# Design review: a nanobody against a Malassezia Roadblock/LAMTOR2 protein

The starting design is a 124-residue nanobody modelled against a Roadblock/LAMTOR2 domain-containing protein from Malassezia, possibly a single domain of it. All structures here are computed, so every effect on binding is a prediction rather than a measurement.

Target sequence: MASAVPRPGEAPDEAVQILAHLTQHRQVRGCVTLTTDGRVLWSGGAAFVAGEGEATDALERVVQFVRDMLDVVTRHVDEVEADDELSLLRVRTKKYELLVTPSQKYVLVVMQEPGSG

Starting nanobody: DVQLVESGGGLVQPGGSLRLSCAYSGSISRISSFDWYRQAPGKERELVAGISRLLMRPADSTNYADSVKGRFTISRDSAKNTVYLQMNSLKPEDTAVYYCNAEVLGARRVDDYWGQGTQVTVSS

Backbone model:
Amino acid sequence: MASAVPRPGEAPDEAVQILAHLTQHRQVRGCVTLTTDGRVLWSGGAAFVAGEGEATDALERVVQFVRDMLDVVTRHVDEVEADDELSLLRVRTKKYELLVTPSQKYVLVVMQEPGSG
Amino acid sequence: DVQLVESGGGLVQPGGSLRLSCAYSGSISRISSFDWYRQAPGKERELVAGISRLLMRPADSTNYADSVKGRFTISRDSAKNTVYLQMNSLKPEDTAVYYCNAEVLGARRVDDYWGQGTQVTVSS
Repeated sequence: MASAVPRPGEAPDEAVQILAHLTQHRQVRGCVTLTTDGRVLWSGGAAFVAGEGEATDALERVVQFVRDMLDVVTRHVDEVEADDELSLLRVRTKKYELLVTPSQKYVLVVMQEPGSG
Repeated sequence: DVQLVESGGGLVQPGGSLRLSCAYSGSISRISSFDWYRQAPGKERELVAGISRLLMRPADSTNYADSVKGRFTISRDSAKNTVYLQMNSLKPEDTAVYYCNAEVLGARRVDDYWGQGTQVTVSS
């Protein structure tokens, strides 16, 4: 496996390797890693290729959608049951599916074909 | 686009208090931080206080310039789309135009937006 060297302050090598593996899966269109304050740390996959108008727009739209959803969900999740926290947010539409997995350091976003799992 | 409007400036005696408000438009999830800067005549604009949103935490992170630490408090009321700067124990050296700044996240770039400023004058 060719090593991807992350820039200083970027996700650890393990996270980059996992994300690179996921983008090779035939059902996955792209992946994004966000910092805890919502900045894009890394993105990859055909859906998010930079330099093409539509692909650039898709990253912007997906990331903003994720930021909006997380803002609402994380404010209210512990109101359903105390001391709870979000572990997975899954959004399935007719055209795509998003899997949002928060951690203490990062937020992983996977965009995939609907119904892939 | 984000729009910022400051208010609450004025004339106040040394030792007094004042609360500045910064009303903002736009989605809060797009804005990573708000900062208050100030600029006194003949001086460079300087950071006074900042408040940063954490995506997976409900609590904001705050920071302050050493010259105002313990006297000023930054806070945010998301229901009112407003950021506040509570200024206590004001000194003549706090006299300046105070500016609100918002840092807005895009996917590939970050932009800053500024208000027009509000004058604070601390004088006997």

Numbering is sequential along each chain, with no antibody scheme, and replacement positions always refer to the binder.

The binder lies across a target helix and its neighbouring loops. In CDR1, S29 hydrogen-bonds to target Q64 and D68. In CDR2, R53 forms a salt bridge with target D71, L55 pairs its backbone with target T36, and M56 rests against target L70, T74, P102 and V107. In CDR3, E103 pairs with target R39, the backbones of L105 and G106 bond to target R67, and A107 meets target L59, E60 and V63. This design is the first baseline.

## 1. Positions 29 and 107

Introducing S to R at position 29 and A to L at position 107 raises predicted affinity. Binder L107 keeps alanine's neighbours, adds target V40 and bonds backbone to backbone with it. Leucine plausibly fills this largely hydrophobic patch better, while binder R29 makes no steady contact.

The pose also shifts: binder R53 gains hydrogen bonds to target T74 and the D71 backbone, while binder E103 loses its salt bridge. Neither replacement earns sole credit, and both enter the baseline.

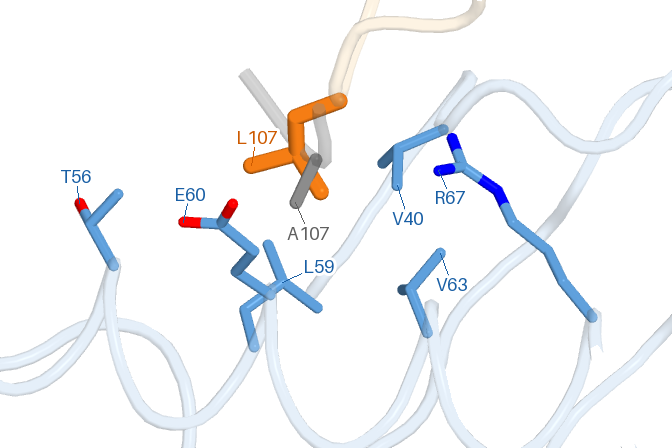
A to L at position 107 beside target V40, L59, E60 and V63, with the old side chain gray, the new one orange and the target blue. Only one of the repeated predictions is pictured each time, with dashes for its possible hydrogen bonds; the text counts only contacts that most of the models share.

## 2. Positions 30, 107 and 109

Given R to H at position 30, L to V at position 107 and R to F at position 109, the variant is expected to fall far short of the baseline. The model cannot place it reliably, so its contacts are unknown. Binder R30 sits near the like charge of target R67 and binder R109 only grazes target R39, leaving the well-seated L107 as the likeliest loss. The baseline stands.

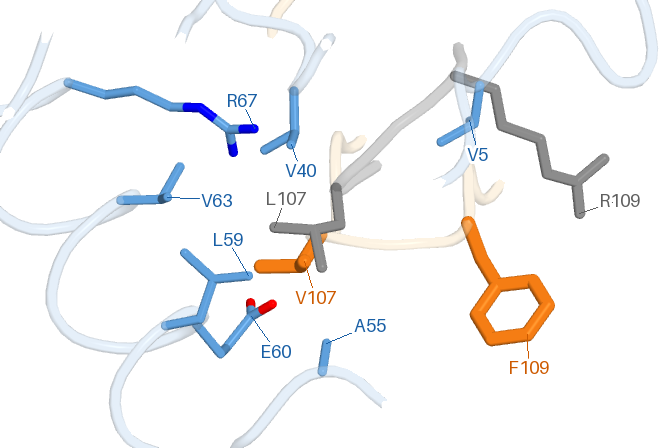
L to V at position 107 and R to F at position 109, with target V40, L59, V63 and R67.

## 3. Positions 30, 53 and 58

The predicted effect of R to K at position 30, R to Y at position 53 and P to V at position 58 is strongly unfavorable. No dependable pose emerges. Binder R30 and P58 offer little contact, but tyrosine cannot reproduce R53's salt bridge to target D71, which may explain the drop. Nothing carries forward.

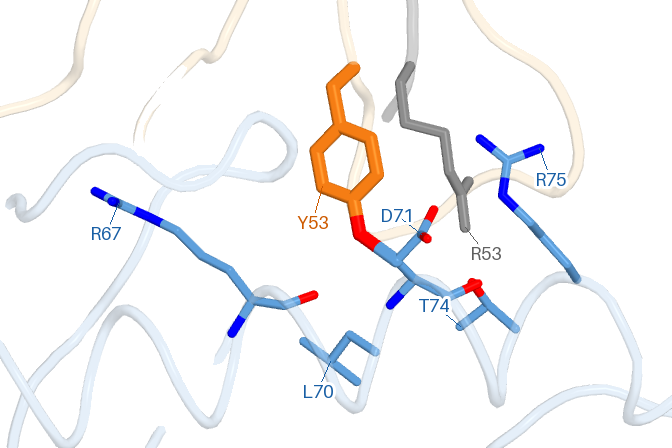
R to Y at position 53, with target D71, T74 and R75.

## 4. Positions 54, 105 and 107

With L to F at position 54 and L to V at positions 105 and 107, the variant is predicted to bind far less tightly. Its placement is uncertain. Binder L54 only brushes target T36 and D37, whereas L105 lies against target D37, R39 and R67. Two short, branched valines may fit this stretch of CDR3 poorly. The leucines stay.

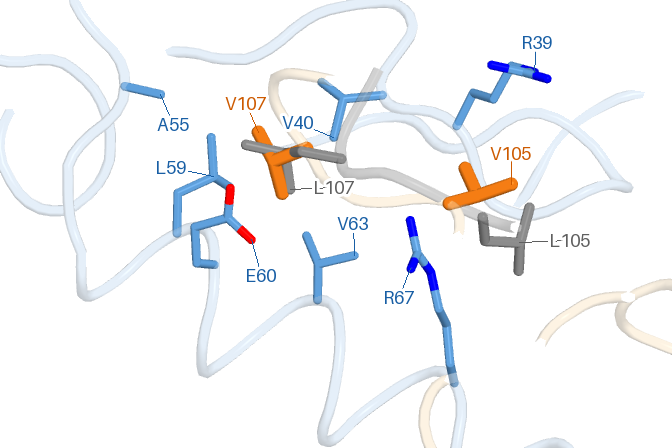
L to V at positions 105 and 107, with target R39, V40, V63 and R67.

## 5. Positions 107, 108 and 109

Introducing L to F at position 107, R to V at position 108 and R to E at position 109 sharply lowers predicted affinity. No credible complex results. Phenylalanine may be too bulky for leucine's site, and valine cannot make binder R108's side-chain hydrogen bond to target S43. The baseline is unchanged.

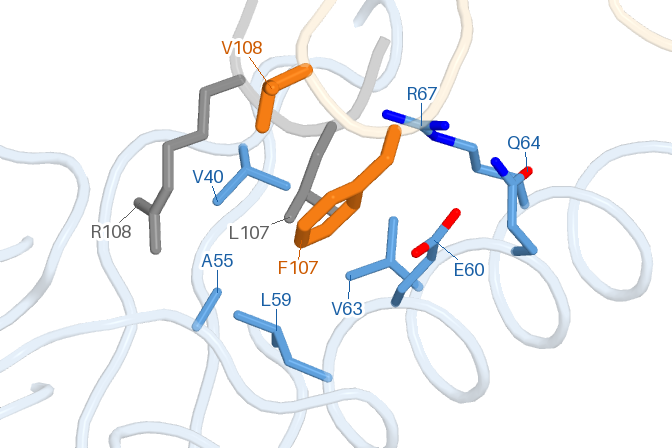
L to F at position 107 and R to V at position 108, with target V40, L59 and V63.

## 6. Positions 106 and 107

Given G to D at position 106 and L to F at position 107, the variant is expected to trail the baseline by a wide margin. The pose is again unresolved. Binder G106 bonds to target R67 through its backbone, and a side chain could disturb that geometry, though the phenylalanine is equally suspect. Both are dropped.

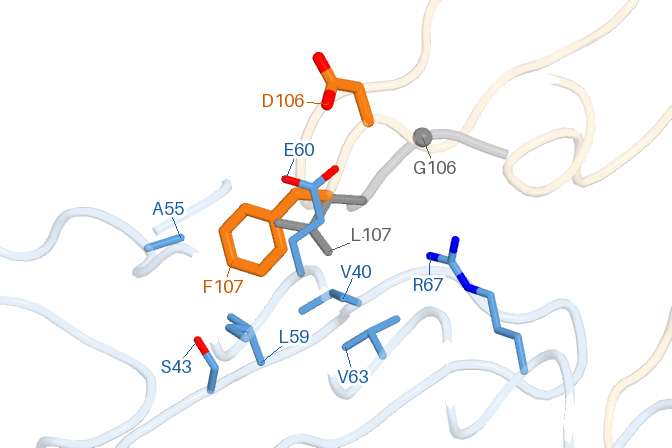
G to D at position 106 and L to F at position 107, with target V40, V63 and R67.

## 7. Positions 56, 58 and 109

The predicted effect of M to Y at position 56, P to A at position 58 and R to D at position 109 is favorable. Binder Y56 keeps target P102 and trades L70 and V107 for T36, S103 and Q104, polar loop residues that may suit a ring with a hydroxyl. Binder A58 settles against target R75. Binder D109 still only skims target R39, but its charge is now complementary. The three join the baseline as a set.

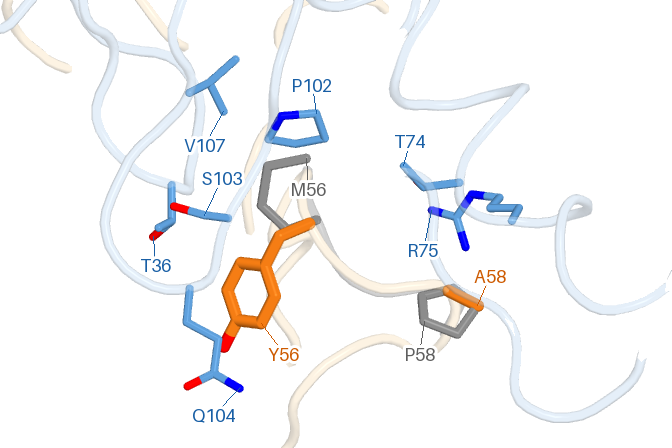
M to Y at position 56 and P to A at position 58, with target T36, R75, P102, S103 and Q104.

## 8. Positions 53 and 56

With R to N at position 53 and Y to V at position 56, the variant is predicted to bind less tightly. Binder N53 hydrogen-bonds to target D71 but lacks arginine's salt bridge and its bond to target T74. Binder V56 no longer reaches target Q104. Either shortening could account for the decline, and neither is kept.

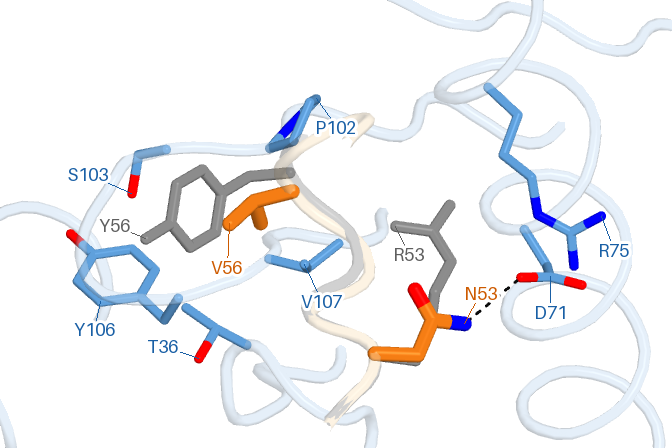
R to N at position 53 and Y to V at position 56, with target T36, D71, P102 and S103.

## 9. Positions 56, 107 and 108

Introducing Y to P at position 56, L to V at position 107 and R to Y at position 108 greatly reduces predicted affinity. The model finds no convincing arrangement. Proline could distort CDR2 beside binder L55's backbone bond, and valine again displaces L107, so the result says little about Y108. The baseline holds.

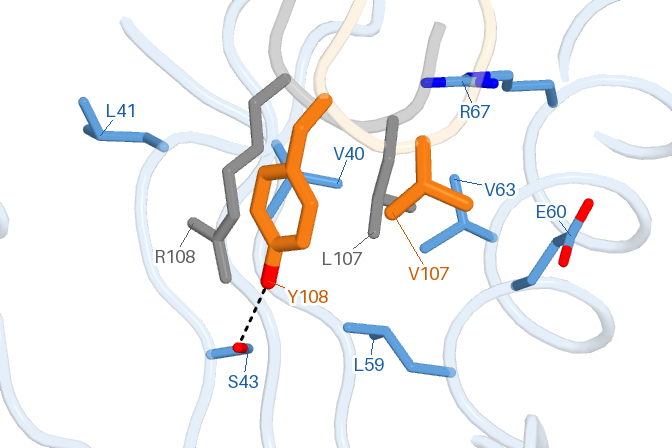
L to V at position 107 and R to Y at position 108, with target V40, S43, L59 and V63.

## 10. Positions 53, 56 and 107

Given R to D at position 53, Y to D at position 56 and L to V at position 107, the variant is expected to bind far more weakly. It has no trustworthy pose. Binder D53 would face the like charge of target D71, and binder D56 would give up the ring against target P102. All three are discarded.

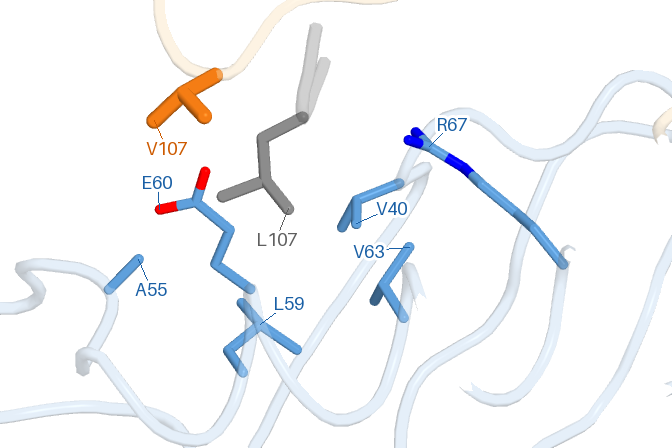
L to V at position 107, laid onto the earlier design's pose, with target V40, L59 and V63.

## 11. Positions 53, 56 and 108

The predicted effect of R to L at position 53, Y to F at position 56 and R to K at position 108 is markedly unfavorable. The binder's placement is doubtful. The latter two replacements are conservative, so suspicion falls on leucine, which offers target D71 and T74 neither charge nor side-chain hydrogen bonds. The baseline remains.

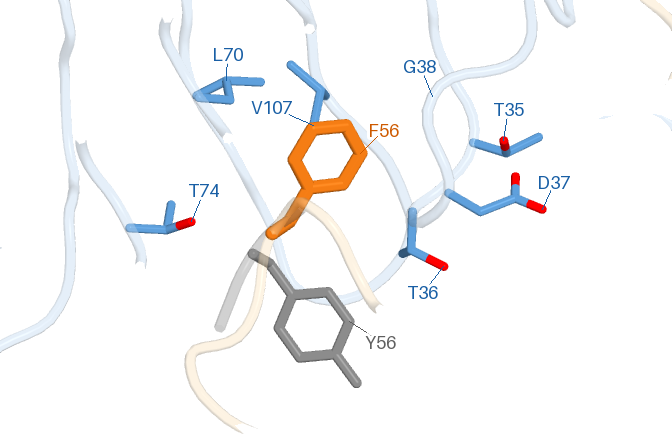
Y to F at position 56, with target T36, L70, T74 and V107.

## 12. Positions 58 and 107

With A to P at position 58 and L to V at position 107, the variant is predicted to bind much less tightly. Its pose is unreliable. Earlier baselines accommodate binder P58, which points to the valine. Size alone does not explain this, since the starting alanine holds a pose; branching next to the backbone may be the problem. Neither is adopted.

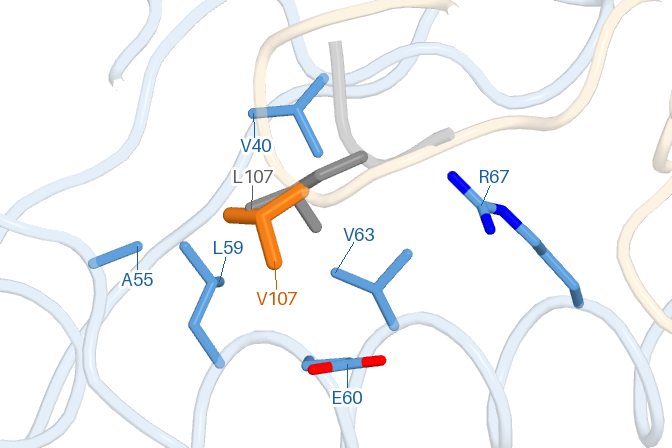
L to V at position 107, with target V40, L59, E60 and V63.

## 13. Positions 33, 52 and 108

Introducing S to A at positions 33 and 52 and R to Y at position 108 raises predicted affinity. Binder position 33 has no steady target contact either way, while A52 newly touches target S3. Binder Y108 stays against target V40 but loses the bond to S43. Its ring may suit that hydrophobic neighbour, though the contacts do not clearly explain the gain. All three enter the baseline.

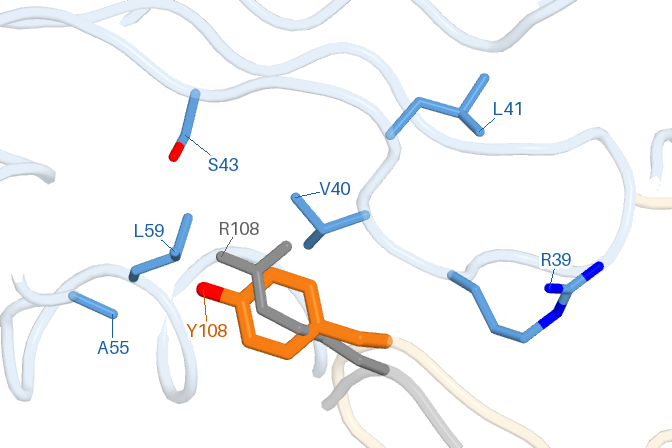
R to Y at position 108, with target R39, V40 and S43.

## 14. Positions 105 and 109

Given L to W at position 105 and D to E at position 109, the variant is expected to fall short of the baseline. Binder W105 gains target G38 and a bond to the D37 backbone but leaves R39, while binder E109 stays peripheral. Binder R29, which in this baseline touches target Q64 and pairs with D68, loses both contacts, perhaps because the large ring nudges the binder. The variant is set aside.

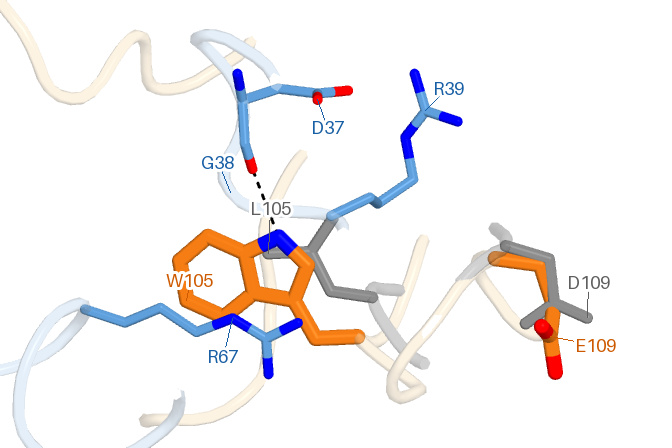
L to W at position 105 and D to E at position 109, with target D37, G38, R39 and R67.

## 15. Positions 50, 53 and 57

The predicted effect of G to V at position 50, R to K at position 53 and R to D at position 57 is strongly unfavorable. The model settles on no firm pose. Lysine keeps binder R53's charge but has less hydrogen-bonding reach. Valine could also crowd binder G50's spot near target A2, and aspartate reverses a charge where binder R57's backbone meets target T74. None is retained.

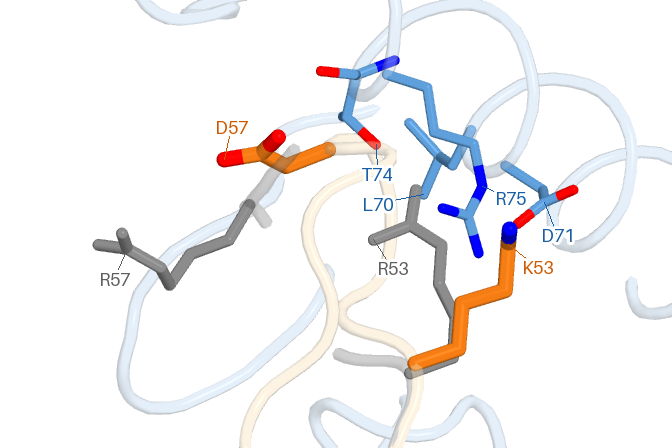
R to K at position 53 and R to D at position 57, laid onto the earlier design's pose, with target D71, T74 and R75.

## 16. Positions 29, 57 and 105

With R to K at positions 29 and 57 and L to P at position 105, the variant is predicted to bind less tightly. Binder K29 loses target Q64 and D68, and binder P105 keeps only target R39. Binder K57 trades the bond to target T74 for a salt bridge with E85. That bridge and new hydrogen bonds from binder Y56 and Y108 apparently do not compensate, so the baseline stays.

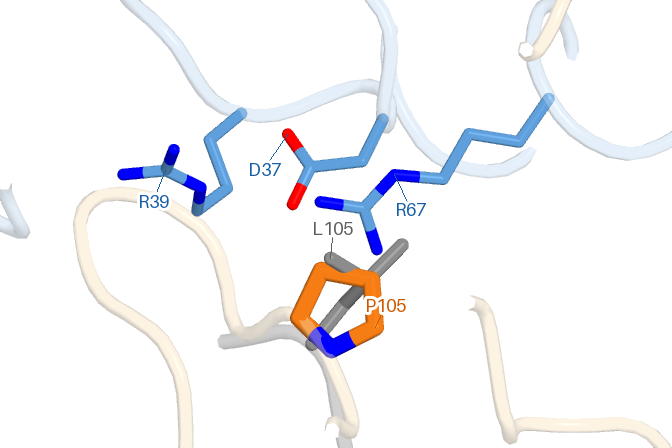
L to P at position 105, with target D37, R39 and R67.

## What the predictions favor

The best design is variant 13, which accumulates the replacements of variants 1, 7 and 13. It has a confidently modelled interface and is predicted to bind far better than the start.

Final nanobody: DVQLVESGGGLVQPGGSLRLSCAYSGSIRRISAFDWYRQAPGKERELVAGIARLLYRAADSTNYADSVKGRFTISRDSAKNTVYLQMNSLKPEDTAVYYCNAEVLGLYDVDDYWGQGTQVTVSS

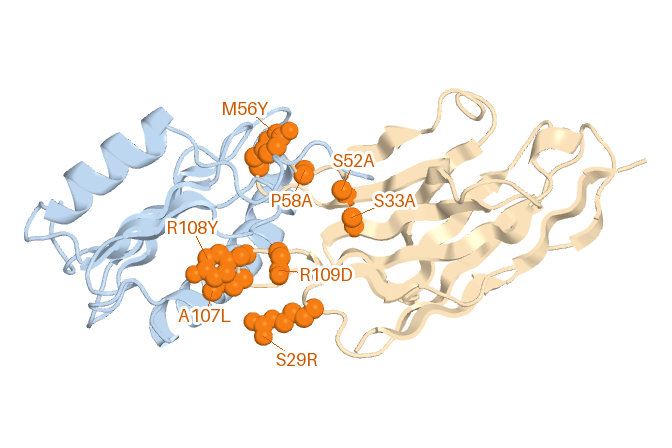
The final complex, with the target pale blue, the binder pale orange and side chains that differ from the start as orange spheres.

The predictions favor leucine at binder position 107, against target V40, L59 and V63, and arginine at position 53, engaging target D71 and T74. Around these they favor leucine at 55 and 105 and glycine at 106 by target T36, D37 and R67, tyrosine at 56 by target P102 to Q104, and arginine at 29 opposite target D68. Alanine at 33, 52 and 58, tyrosine at 108 and aspartate at 109 belong to improving sets.

The modelled results argue against valine or phenylalanine at binder position 107, against every replacement tried at 53, and against valine, tryptophan or proline at 105. No replacement is tested alone, so the repeated patterns at 107 and 53 are the firmest guidance.